Substitutions in a minibinder against a bacterial GTP pyrophosphokinase

Target, bacterial GTP pyrophosphokinase: MIPYQKSKEIEKAIVFLVQAISTSGNNPKPVILHSILVGLSLTKLNYPIHVAQAGFLHDTIEDSKTNIENIKKQFGDKVAKIVAACTYDRSIQNKTEQYKDAVRRAAEAGKDALIVMAADLIQNEPYYNQEDFTQYPWDKMTYFLGFAESVLKNEPIWKNLEIIKQKVHDAHQK

Starting minibinder: MSDDDFDDFEIRVFRLVVRQAKPQNANKEEFEILAAMLEIFERKRDSGDREDVAEDISEVIRRIRRRR

A model of the two together, with the target as the first chain:
Amino acid sequence: MIPYQKSKEIEKAIVFLVQAISTSGNNPKPVILHSILVGLSLTKLNYPIHVAQAGFLHDTIEDSKTNIENIKKQFGDKVAKIVAACTYDRSIQNKTEQYKDAVRRAAEAGKDALIVMAADLIQNEPYYNQEDFTQYPWDKMTYFLGFAESVLKNEPIWKNLEIIKQKVHDAHQK
Amino acid sequence: MSDDDFDDFEIRVFRLVVRQAKPQNANKEEFEILAAMLEIFERKRDSGDREDVAEDISEVIRRIRRRR
């Protein structure tokens, strides 16, 4: 049984997520479902509450009218820092460079931000299974692994990330 | 946490999500997907099946989008 207080704090982030998302469907993945799966995967791995909350909330600034001050007020500085690092700089035109910028900022923010980004990469799997896994962005995975390996190699999430890395590798060798 | 404890929590989370995401709060397609996932998790909890969730998600999305 998940401790009552931890479950209440996780449920708070879930309610905030659902209420913040005003539209979905202009995106190849369902935004609410994806965010729930990211946060639940971090919960299953027993990461701290602020990491799980950041997982549930990591796209709320990107995909809703939520700003960083909203998150800081309701969830604190640790959650806000991670979500900010995961939010793209839209002034960067190239989508690959935009992603690389977010990875660098996550690495500077610390291990917790890289953990949330790893969970995001892992939980993108269902949406690429539909479209042939060869379209999974290997260049983004490779760039992320360049920062993440030394920091995350001994973390519980690393095993899950290696599974998805291998699936992507195998699809591209076909 | 044990796999059983997580499975029970996952169902509670999806029940909460479906309640919060009524059609007024989310688009109709995503609501259908969330509701279908809740049914799948409940069925698997009853049978003890812990098969690949990623494939279940892919199948639900494909099924619902085909009907549009």

Binding was never measured, and all structures and outcomes described here were computed predictions.

The model indicated that I61D weakened the interface. In helix 3 of the binder, I61 had rested against target P30, Y127 and Q130, whereas the aspartate made no lasting contact. A short, charged side chain probably suited the proline and aromatic rings poorly. The starting sequence remained the working design.

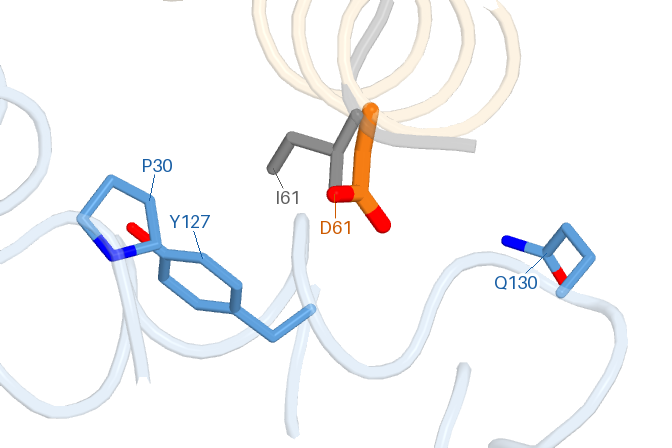
I61D, with the old side chain in gray, the new one in orange and target P30, Y127 and Q130 in blue. Each close-up shows one of several predicted models, with close polar atoms joined by dashes; the discussion ignores those that don't recur across predictions.

F6L/F9M/F14Y was predicted to render the binder far less potent and was dropped. All three helix 1 phenylalanines had touched target L40. Binder L6 and Y14 lost that contact, while M9 kept it but lost target I2, S7 and I10. Thinner coverage of this largely hydrophobic surface may explain the decline, although no substitution was tested alone.

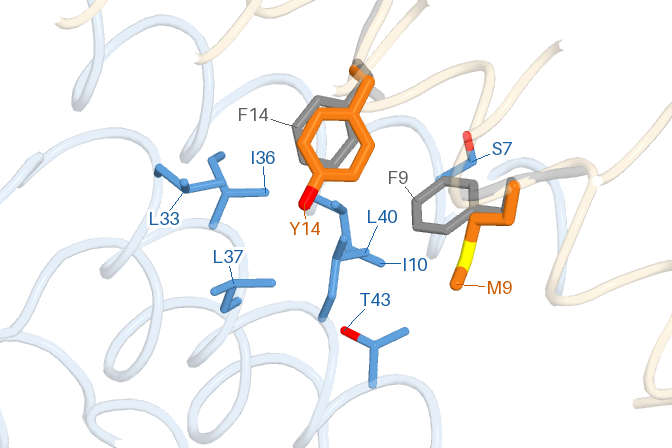
F9M and F14Y with target S7, I10, L33, I36 and L40.

With E30Q/L34E/R62G in place, predicted binding fell sharply, and the working design was kept. In binder helix 2, E30 had hydrogen-bonded to the backbone of target V31, I32 and L33, but glutamine retained only the bond to I32. L34E put a charge beside target I32 and gave up contact with L33, plausibly a poor exchange on a nonpolar patch. Binder position 62 only grazed target Q130 before and after.

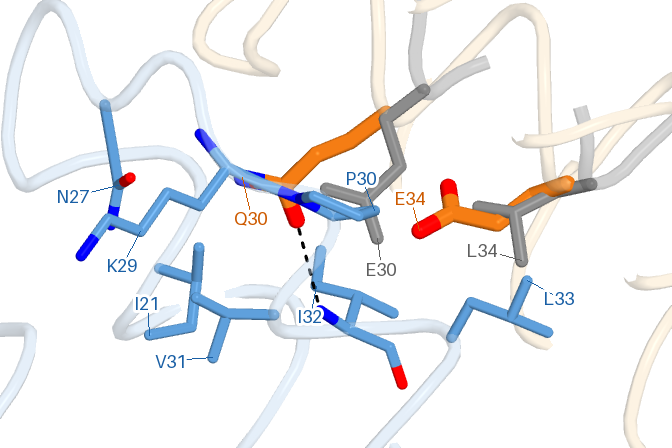
E30Q and L34E with target P30, V31, I32 and L33.

In the S58R variant, modelled recognition of the target improved. The helix 3 serine had hydrogen-bonded to the backbone of target P126 and, through its own backbone, to Q130. Arginine bonded to the backbone of both E125 and P126 and lay against the proline. Its length probably let it cover this surface while reaching exposed carbonyls. Binder I57 also exchanged target L37 for L33 and Y127, and binder F14 picked up L37. S58R entered the working design.

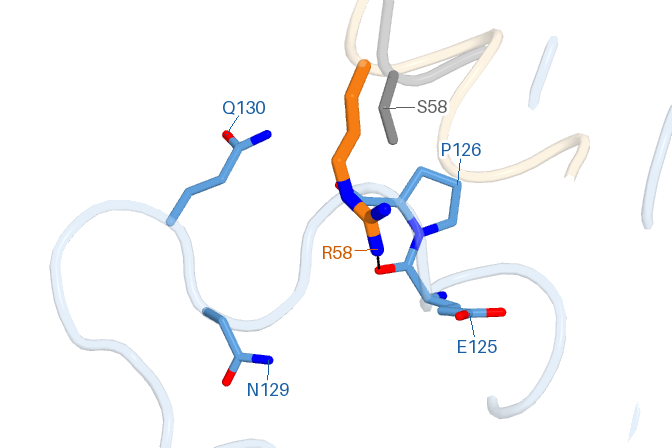
S58R with target E125, P126, N129 and Q130.

In silico, the affinity of the F6Y/E30L/L34I variant declined steeply, and it was discarded. The binder could not be placed reliably, so the new contacts were unknown. Leucine cannot form the side-chain hydrogen bonds of binder E30, but its effect could not be separated from those of F6Y, near target L40 and K44, or L34I, near target I32 and L33.

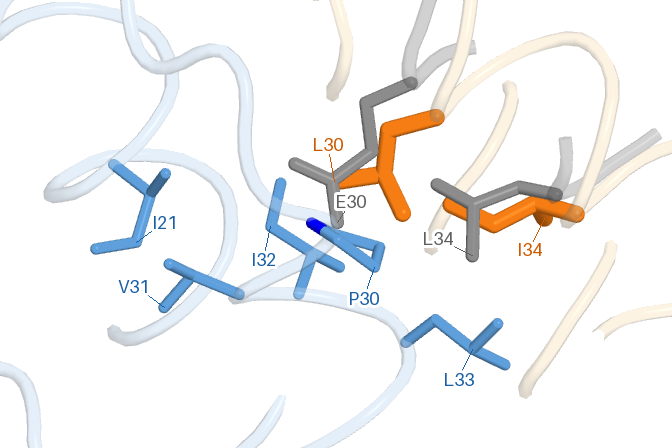
E30L and L34I with target P30, V31, I32 and L33.

According to the model, Q20M/F41L/R58N weakened the interface, so it was not retained. Binder N58 still touched target P126 but lacked the arginine's hydrogen bonds, consistent with its shorter reach. Binder M20 added target Q19 to existing contacts with V15 and V18, while binder L16 lost target I14 and V15. F41L removed a marginal contact with target L37, which binder F14 also lost. Any of these changes could have contributed.

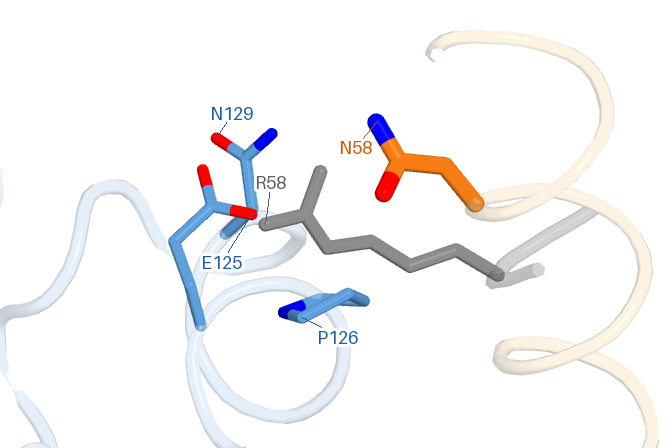
R58N with target E125, P126 and N129, the old binder superimposed on the new pose.

Q20V/E30K/A54T was predicted to make the binder much less potent and was set aside. Binder K30 hydrogen-bonded to target I21 and S24 in place of the glutamate's contacts along P30 to L33. Binder V20 lost target V15, T54 lost target E125, and F14 lost target L37 and L40. The cost may have come from looser packing across several sites.

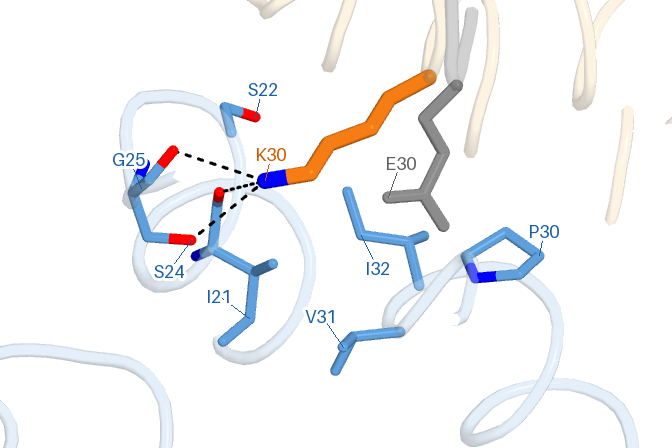
E30K with target I21, S24, P30, V31 and I32.

With N27S in place, computed binding stayed about level. This binder loop residue had hydrogen-bonded to target S24 in the starting complex, but had no persistent contact in the working design. Serine made none either, which probably explains the indifference. N27 was kept.

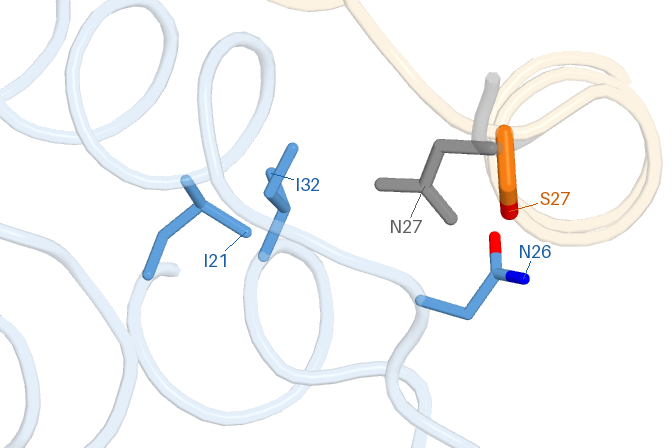
N27S with target I21, N26 and I32.

In the M1I/F6Y/A54N variant, predicted recognition roughly equalled that of the working design, which stayed unchanged. Binder I1 preserved contacts with target I2 and T43, and Y6 those with target L40 and K44, suggesting that either aromatic ring could serve there. Binder N54 stayed against target P126 and hydrogen-bonded to E125, perhaps offsetting the loss of the bonds from binder R58 to the target backbone.

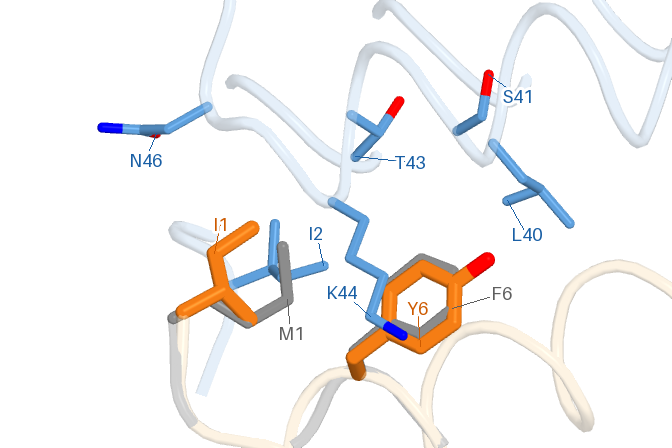
M1I and F6Y with target I2, L40, T43 and K44.

The computed affinity of the D5W/A54L/R58K variant fell far below that of the working design, and it was rejected. Binder D5 had hydrogen-bonded to the backbone of target M1, while A54 and R58 had met target E125 and P126. None of the replacements held a stable contact, and the binder settled in a different position. Releasing both sites together may have allowed the movement, which a new salt bridge from binder E10 to target K44 did not make up for.

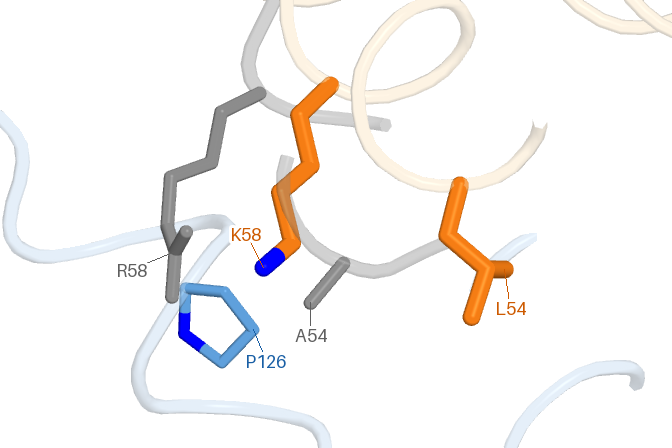
R58K and A54L with target P126, the old binder superimposed on the new pose.

The model indicated that D5E/E30R/A35L greatly weakened the interface, and it too was rejected. Binder D5 and E30 had both hydrogen-bonded to the target backbone, whereas A35 had not engaged the target. No dependable arrangement of the new complex emerged, so contacts could not explain the loss.

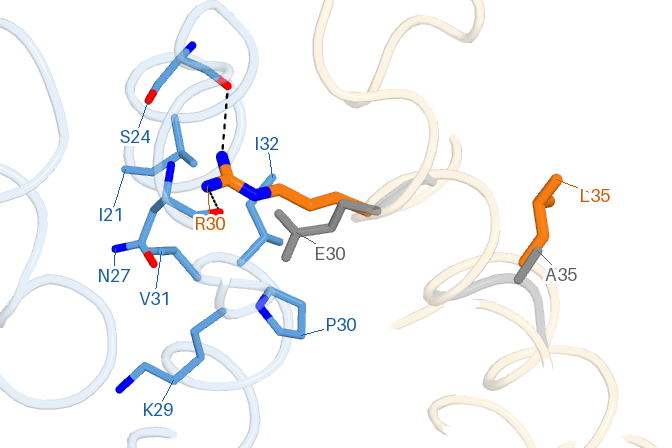
E30R and A35L with target I21, S24, P30, V31 and I32.

E10K/V17A/A54V was predicted to render the binder more potent. Binder K10 leaned on target L40, which the glutamate had only brushed, and V54 presented a larger nonpolar group to target E125 and P126. Binder A17 largely withdrew from target V18 and I36, and E30 lost its bond to target L33. Added packing at positions 10 and 54 may have outweighed these losses, but no contribution was isolated. All three substitutions joined the working design.

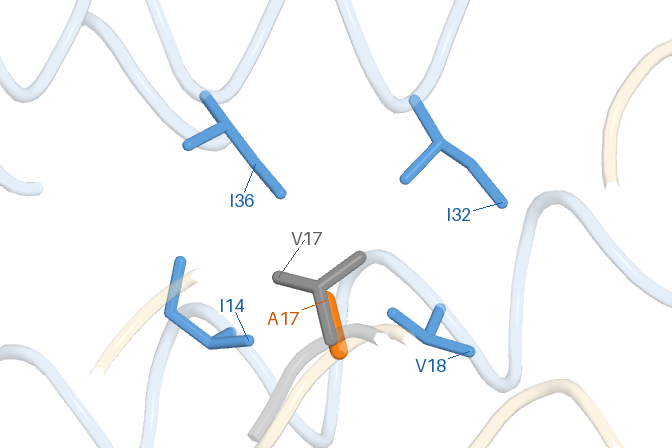
V17A with target I14, V18, I32 and I36.

With V53Y in place, predicted binding remained about the same. The helix 3 valine had scarcely reached target L37, whereas tyrosine lay against it and hydrogen-bonded to target Q123. The contacts did not explain why these additions brought no gain, and the substitution was not adopted.

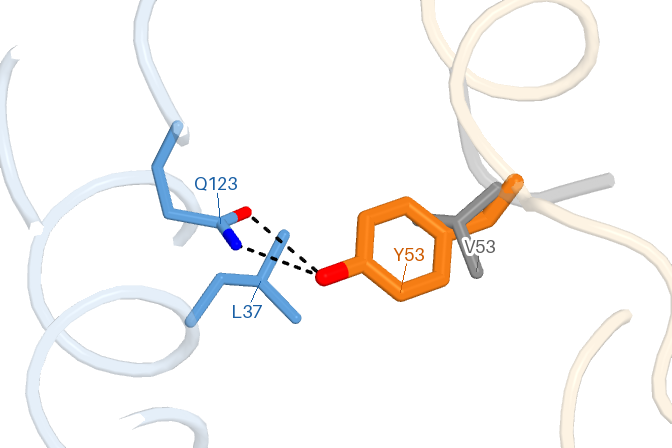
V53Y with target L37 and Q123.

In the V53I variant, modelled recognition was about equal to that of the working design. Like valine, isoleucine only skimmed target L37, so the extra carbon apparently added little. Binder V53 was retained.

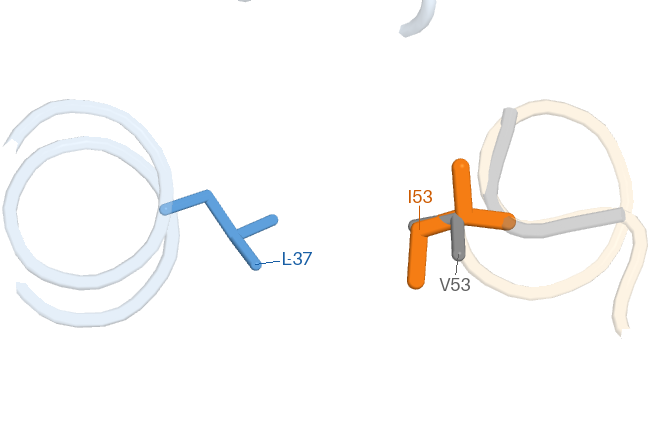
V53I with target L37.

In silico, the affinity of the F9L/K22R/E30R variant was on par with the working design, and it was not carried forward. Binder L9 kept target I2, I10 and L40 and exchanged S7 for T43, while binder position 22 stayed disengaged. Binder R30 gave up the bonds to target V31 and I32, but bonded to the backbone of I21 and lay against I21 and I32. Binder D3 also gained a salt bridge to target K44. Glutamate at position 30 thus appeared replaceable here, and the earlier decline with E30R probably depended on the accompanying substitutions or the background sequence.

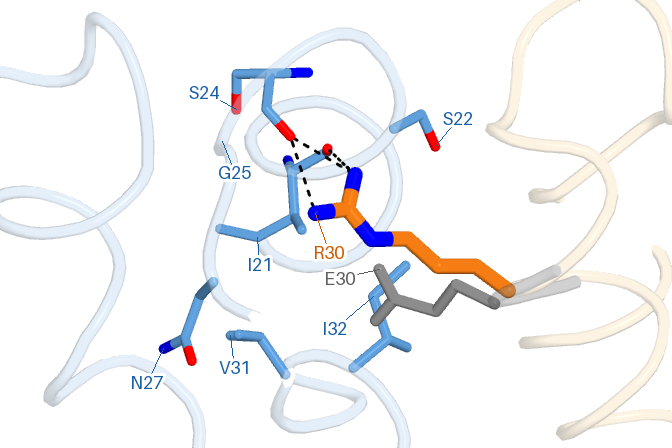
E30R with target I21, S24, V31 and I32.

The best design overall was E10K/V17A/A54V/S58R, which had a confidently modelled interface and was predicted to bind better than the starting minibinder.

Final sequence: MSDDDFDDFKIRVFRLAVRQAKPQNANKEEFEILAAMLEIFERKRDSGDREDVVEDIREVIRRIRRRR

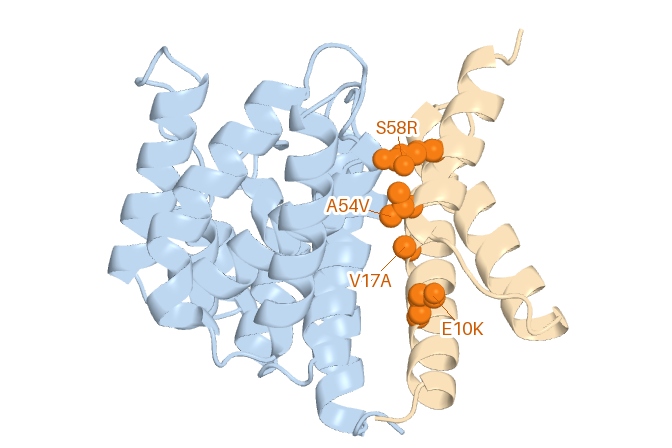
The final complex, with the target in pale blue, the binder in pale orange and side chains that differ from the start as orange spheres.

Taken together, the predictions favored broad hydrophobic coverage of the target's helices. Binder F6, F9, V13, F14 and K10 surrounded target L40, with F14 extending to L33, I36 and L37, and binder L34 covered target I32 and L33. Tyrosine at position 6 and leucine at 9 were tolerated in variants that preserved most of this packing. In helix 3, the predictions favored arginine at 58, reaching target E125 and P126, and nonpolar isoleucine over aspartate at 61, against target P30 and Y127; both preferences rested on single substitutions. Lysine at 10, alanine at 17 and valine at 54 were supported only as a set.

Binder position 30 appeared to suit a side chain able to hydrogen-bond to the target backbone while touching I32. Glutamate was the safer choice, although arginine served in one context. The predictions argued against placing acidic residues on nonpolar patches, thinning the packing around target L40, or replacing several contacting residues with ones that lost their contacts. Extra bulk at binder position 53 and serine in the loop at 27 offered no predicted advantage.